# Nanobody designs against a DUF3168 domain-containing protein from Acuticoccus

The surface covered by the nanobody consisted of a helical face near the N-terminus of the target, a DUF3168 domain-containing protein from Acuticoccus, and an adjoining stretch of loop rich in glycine, alanine and proline.

Target sequence: MSDARHALLAEVHRVLLADGTLGSLLAGPGVFDGVPQGAAYPFVSIGEVRSGALDGDDPPTVEHRIELIVNSRAAGRREASDIADRVRMVLEGEAMAPAGHRMVSMRHRDTDVTASRDGRAYRARLRFRALTEAN

Starting nanobody (VHH) sequence: QVQLVETGGGLVQPGGSLRLSCAASGFTFSDNGMGWARQVPGKGLEWVSYIYPNGRTYYQDSVKGRFTISRDNAKSTVYLQMNSLKPEDTAVYYCATYSYTGALLLGSFSWGQGTQVTVSS

On the target, the helical side included Arg5, His6, Leu9, Ala10, His13 and Leu17, while the loop ran from Leu26 to Ala40. Residues are numbered sequentially along each chain, not by an antibody scheme, and all replacements were in the binder. Every structure and every effect on binding described here came from a computer prediction of the interface, not from a measurement.

Trial 1. Replacing two tyrosines of the starting design, Y50V in CDR2 and Y98Q in CDR3, was predicted to be harmful. One aromatic ring gave way to a small branched side chain and the other to a flexible amide. Neither the start nor the variant could be placed reliably on the target, so contacts could not explain the decline.

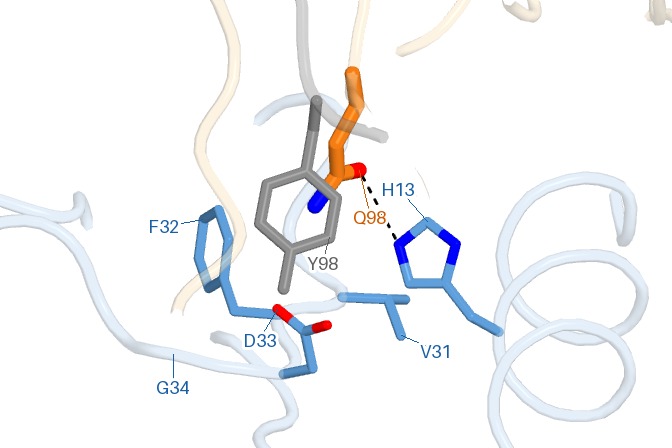
Y98Q with target His13, Phe32 and Asp33, showing, as in all close-ups, the old side chain in gray, the new one in orange and target residues in blue. Each close-up shows one of several predicted models, with close polar atoms joined by dashes; the text counts only contacts that most of the models share.

Trial 2. Y50F in CDR2 with L105Y in CDR3 was predicted to be tolerated, ranking about level with the start. The pair removed a hydroxyl at one position and added a phenol ring at the other. The binding mode remained uncertain, and the starting sequence stayed the best design so far.

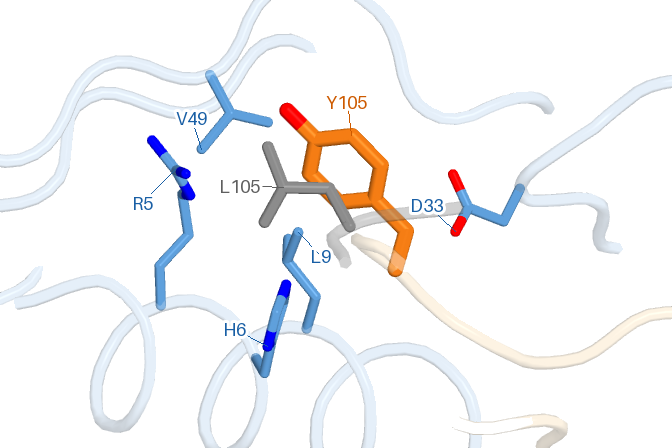
L105Y with target Arg5, His6, Leu9 and Asp33.

Trial 3. The combination of Y58W in CDR2 and Y100F in CDR3 was predicted to be advantageous, and both were carried forward. A defined pose now emerged. Binder Trp58 lay against Ala27, Gly28 and Ala40 of the target loop, while binder Phe100 met target Leu9, Ala10, His13 and Asp33. A broad indole plausibly suited a patch of small residues, and a ring without a hydroxyl may have been easier to bury beside the helix. Neither replacement was tested alone.

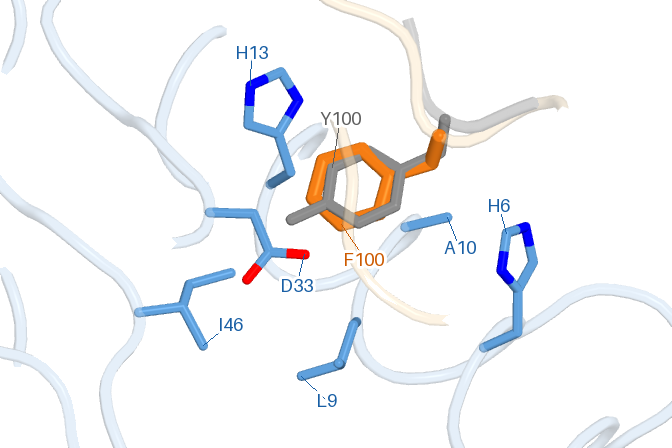
Y100F with target Leu9, Ala10, His13 and Asp33.

Trial 4. Y98F and F109Y, both in CDR3, were predicted to be severely damaging. In the best design so far, binder Tyr98 rested against target His13, Phe32 and Asp33 and hydrogen-bonded to the Asp33 backbone. Binder Phe109 covered target Pro29, Phe32 and Pro36. The variant had no dependable pose, perhaps because it removed a useful hydroxyl at 98, brought one to a nonpolar patch at 109, or both.

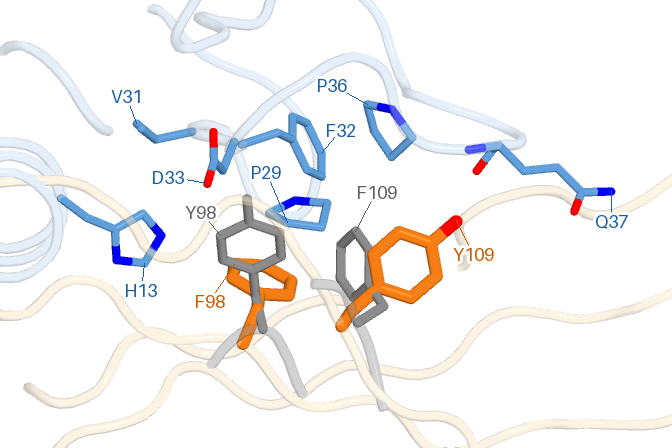
F109Y and Y98F, superimposed on the earlier pose, with target Pro29, Phe32, Asp33 and Pro36.

Trial 5. With W58L and Y98V, the change was predicted to be very harmful. Binder Trp58 had spanned target Ala27, Gly28 and Ala40, and binder Tyr98 had combined ring packing with its hydrogen bond to target Asp33. The smaller aliphatic side chains probably could not cover the same area, and valine offered no polar group. The variant could not be positioned with confidence.

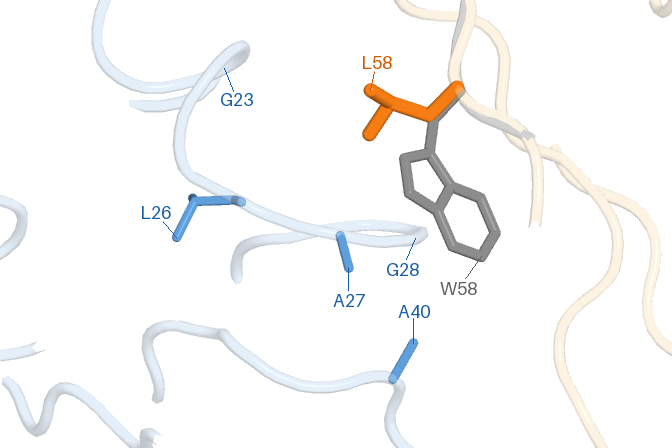
W58L, superimposed on the earlier pose, with target Ala27, Gly28 and Ala40.

Trial 6. R56V in CDR2 together with F100I was predicted to be damaging. Binder Arg56 had hydrogen-bonded to the backbone of target Gly23, whereas Val56 only leaned on target Gly20 and Ser24. Binder Ile100 kept just Ala10 among the phenylalanine's target partners. The pose shifted: binder Tyr52 reached target Gly20 and Gly23, and binder Pro53 reached target Ala18, but Tyr98 lost its bond to target Asp33 and Phe109 left target Phe32. The new CDR2 contacts apparently did not repay the losses in CDR3.

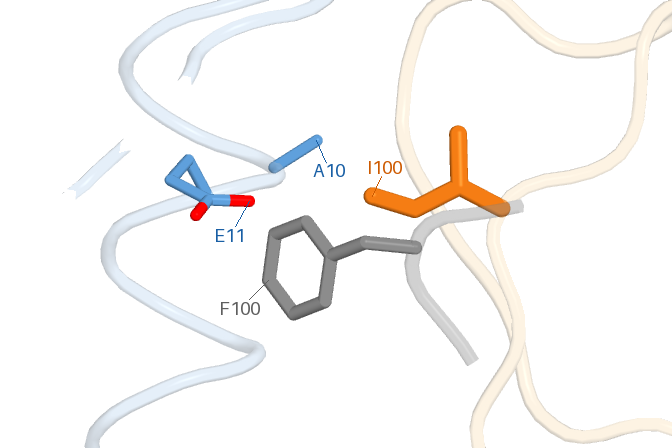
F100I with target Ala10 and Glu11, the old binder superimposed on the new pose.

Trial 7. Two leucine replacements, Y98L and F109L, were predicted to be harmful. Both of the original binder rings had touched target Phe32, with Tyr98 also bonding to the backbone of target Asp33. Leucine preserved hydrophobic character but supplied neither a flat face nor a hydroxyl. No reliable pose remained to show which change mattered more.

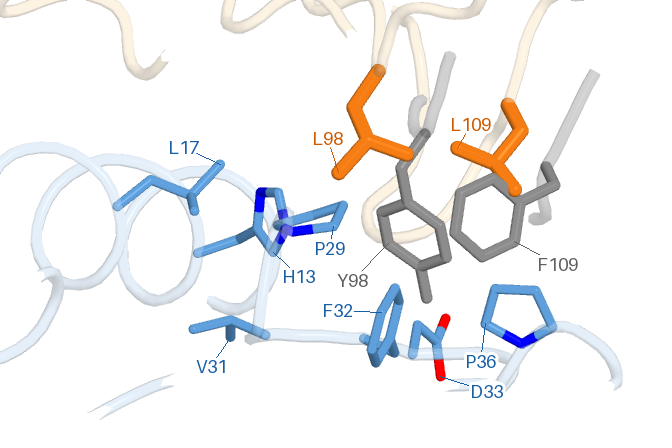
Y98L and F109L with target His13, Pro29, Phe32, Asp33 and Pro36.

Trial 8. In CDR2, Y52Q paired with W58D was predicted to be highly damaging. Binder Tyr52 had packed against target Leu17 and Pro29 and hydrogen-bonded to the Gly28 backbone, with binder Trp58 on the same target loop. The variant's placement became uncertain. Losing both rings and setting a carboxylate by the loop's alanines was a plausible cause.

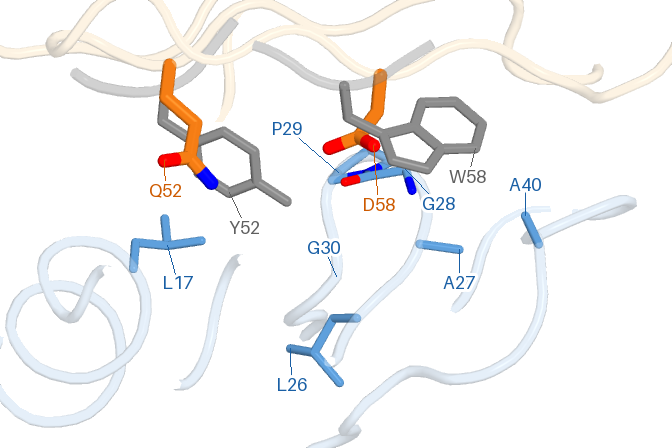
W58D and Y52Q with target Leu17, Ala27, Gly28, Pro29 and Ala40.

Trial 9. Introducing arginine twice, as Y50R and Y98R, was predicted to be very harmful. Binder Tyr50 had lain over target Gly28 and Pro29, and binder Tyr98 beside target Phe32 and Asp33. Although arginine can pair with aspartate, no convincing pose formed. Flexible, charged side chains were probably poor substitutes for rings on this largely nonpolar loop.

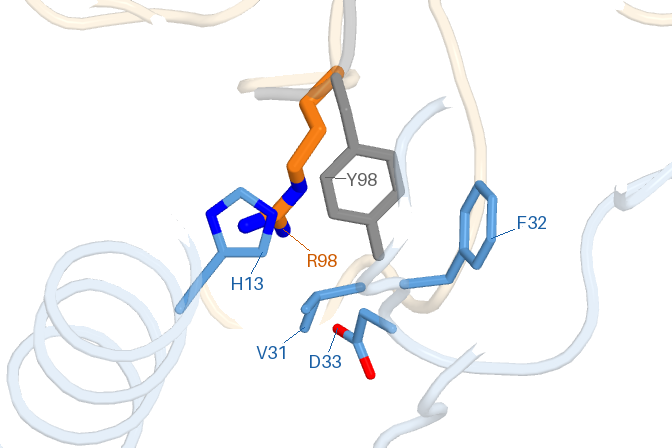
Y98R, superimposed on the earlier pose, with target His13, Val31, Phe32 and Asp33.

Trial 10. L105G and F109I, both in CDR3, were predicted to be helpful and joined the best design so far. Binder Leu105 had only grazed the target's N-terminal end and Asp33, so glycine gave up little. Binder Ile109 kept target Pro36 but released Pro29 and Phe32. Binder Tyr98 gained target Pro29 while leaving His13, and binder Leu106 lost its packing on target Asp33. Reduced bulk may have let CDR3 settle differently, although the contacts did not clearly explain the gain.

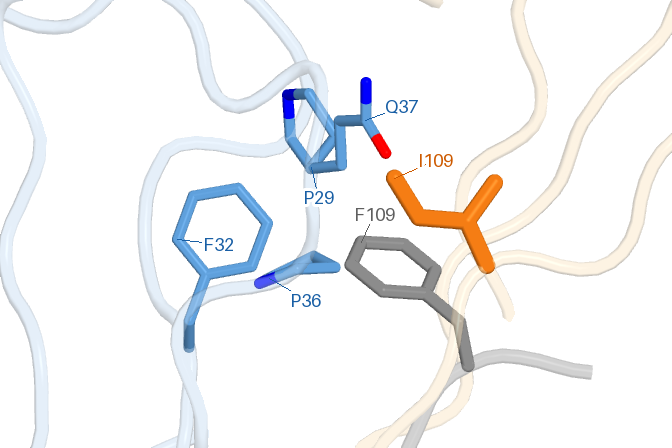
F109I with target Pro29, Phe32, Pro36 and Gln37.

Trial 11. Y52H in CDR2 and L106R in CDR3 were predicted to be advantageous, and both were kept. Binder His52 no longer reached target Leu17, but its smaller polar ring retained the Gly28 backbone bond and the Pro29 packing. Binder Arg106, like the leucine, only brushed target Asp33, so any benefit from its charge was conjecture. Elsewhere, binder Trp58, Phe100 and Leu104 picked up packing on target Ala40, Val31 and Arg5, respectively, while framework Trp47 lost a hydrogen bond to the backbone of target Gly38. The improvement may have come from this overall fit.

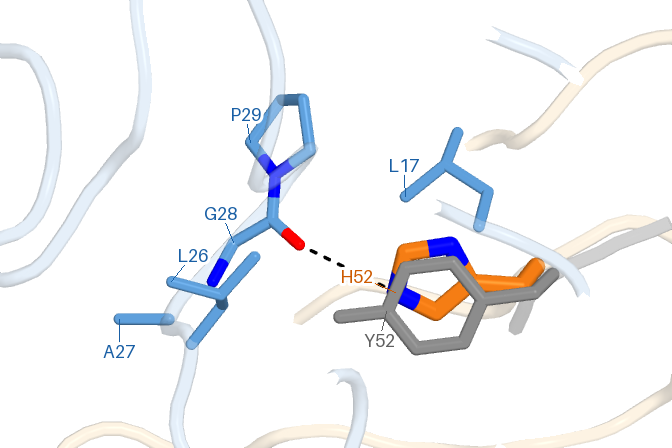
Y52H with target Leu17, Gly28 and Pro29.

Trial 12. The neighboring CDR3 replacements G102Y and A103S were predicted to be damaging. The backbone of binder Gly102 had hydrogen-bonded to target Asp33; Tyr102 instead lay against target His6 and Leu9. Binder Ser103 made no lasting contact where alanine had made only faint ones. Binder Phe100 also lost target Leu9, and binder Leu104 lost target Arg5, suggesting that the added ring displaced its neighbors.

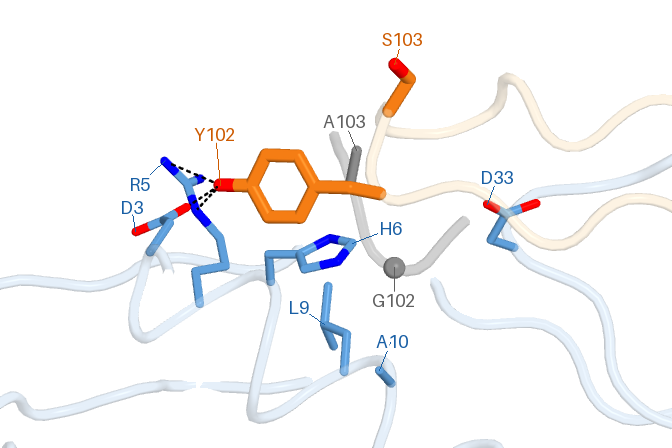
G102Y and A103S with target Arg5, His6, Leu9 and Asp33.

Trial 13. Y50P combined with Y98Q was predicted to be severely harmful. By this stage binder Tyr98 packed on target Pro29 and Phe32 and hydrogen-bonded to the Asp33 side chain and to the backbones of Asp33 and Gly34. Glutamine probably could not reproduce that arrangement. Proline removed the binder ring over target Gly28 and Pro29 and may also have strained the nanobody's backbone. The variant yielded no trustworthy pose.

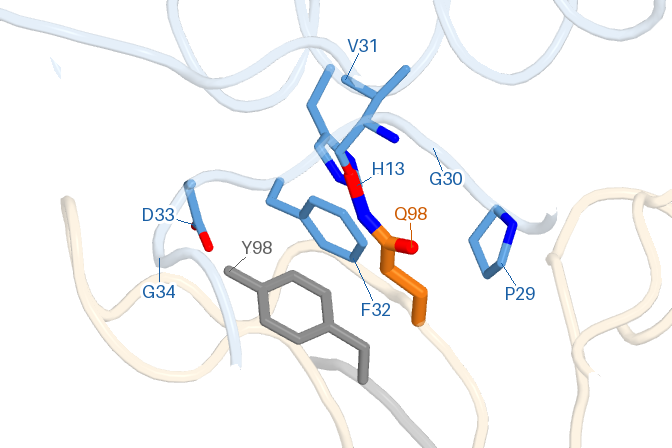
Y98Q with target Pro29, Phe32, Asp33 and Gly34.

Trial 14. P53A in CDR2 with G102Y was predicted to be harmful. Binder position 53 had no persistent target contact before or after. Binder Tyr102 hydrogen-bonded to target Asp3 and packed on His6, Ala7 and Ala99, but the glycine's bond to target Asp33 disappeared. Binder Tyr98 and Phe100 gained target His13 and Ala10, respectively, yet Tyr98 lost target Pro29 and its bonds to the Asp33 side chain and Gly34 backbone. Contacts with the helix seemingly could not make up for a weaker hold on the loop.

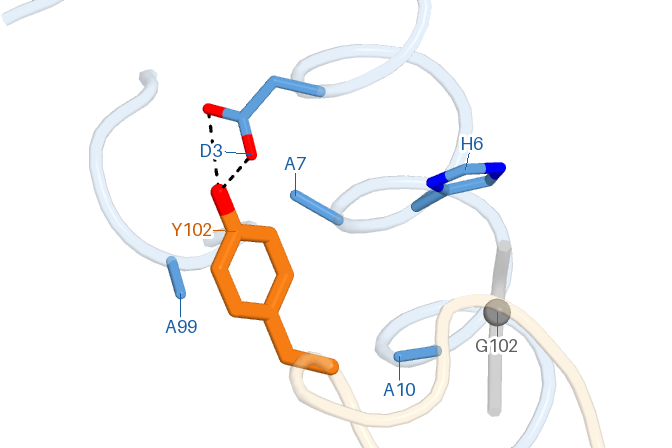
G102Y with target Asp3, His6, Ala7 and Ala99, the old binder superimposed on the new pose.

Trial 15. G105R and R106E in CDR3 were predicted to be damaging. Both binder positions had touched target Asp33 only lightly; Arg105 still did, while Glu106 made no stable contact. Binder Tyr98 lost its bond to target Gly34, binder Gly107 its backbone bond to target Asp33, and binder Leu104 its packing on target Arg5. Losing glycine's flexibility, or placing an acid near Asp33, could have disturbed the shape of CDR3.

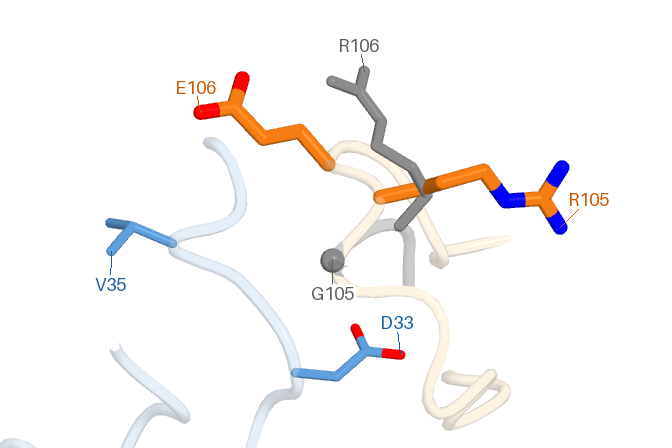
G105R and R106E with target Asp33 and Val35.

Trial 16. When N54D in CDR2 accompanied G102Y, the pair was predicted to be highly damaging. Binder Asn54 had merely skimmed target Leu17, whereas binder Gly102 had bonded to target Asp33. The pose was no longer well defined. Tyrosine at 102 was again a likely cause, and a new negative charge near a leucine may have added to the cost.

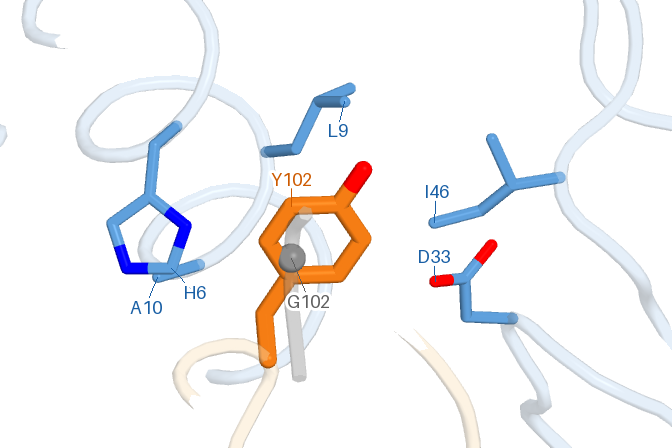
G102Y with target His6, Leu9, Ala10 and Asp33.

Trial 17. G102Y with I109P was predicted to be very harmful. The replacements removed the binder glycine that bonded to target Asp33 and the binder isoleucine that rested on target Pro36. Bulk at one position and a constrained backbone at the other could have distorted CDR3, but without a reliable pose this remained an inference.

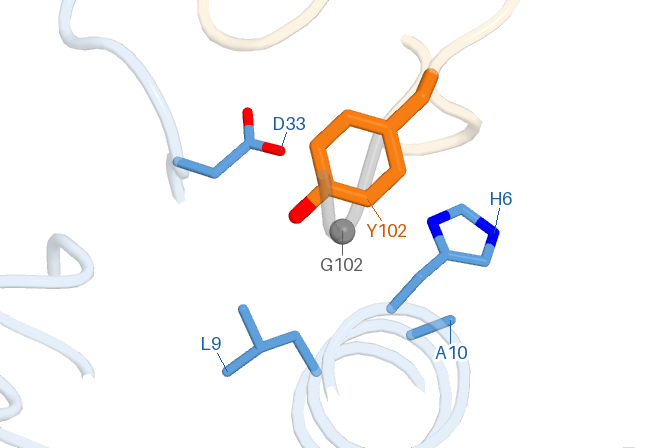
G102Y, superimposed on the earlier pose, with target His6, Leu9, Ala10 and Asp33.

The best design overall came from trial 11 and carried Y52H, Y58W, Y100F, L105G, L106R and F109I. It was predicted to be far better than the start, with moderate confidence in its interface.

Final sequence: QVQLVETGGGLVQPGGSLRLSCAASGFTFSDNGMGWARQVPGKGLEWVSYIHPNGRTWYQDSVKGRFTISRDNAKSTVYLQMNSLKPEDTAVYYCATYSFTGALGRGSISWGQGTQVTVSS

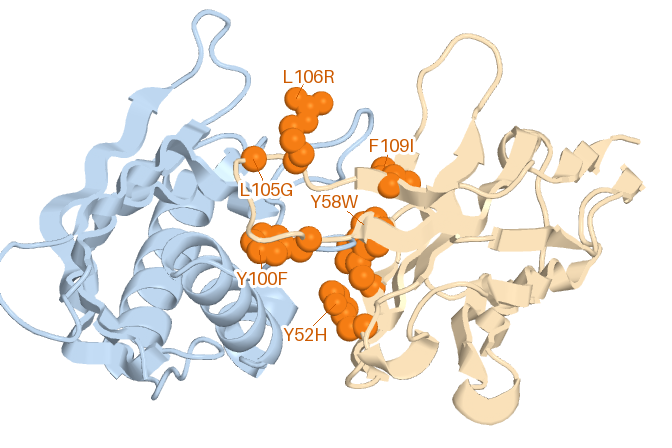
The whole final complex, with the target in pale blue, the binder in pale orange and side chains that differ from the start as orange spheres.

The predictions favored a binder that surrounded target Asp33 with hydrogen bonds, supplied by Tyr98 and Thr101 and by the backbones of Gly102 and Gly107. Next to this network they favored a nonpolar ring at binder position 100, where phenylalanine bridged target Leu9 and His13 in the helix, Val31 to Asp33 in the loop and Ile46 in a strand. Binder Thr101 also bonded to target His6, and binder Leu104 rested on target Arg5.

Along the loop, the predictions favored flat side chains over the target's small residues and Pro29: binder Trp47, Tyr50 and Trp58, plus a hydrogen-bonding ring at 52 for the Gly28 backbone. Binder Arg56 added a bond to the backbone of target Leu17, and isoleucine at 109 was enough to cover target Pro36.

The predictions disfavored every variant that replaced binder Tyr98, exchanged Trp58 for leucine or aspartate, put tyrosine at 102 or introduced proline at 50 or 109. Since all replacements came in pairs, the repeated results at 98 and 102 were the firmest guidance. The favored CDR3 kept its tyrosine and phenylalanine anchors, with glycines at 102 and 105 and no added acid near target Asp33.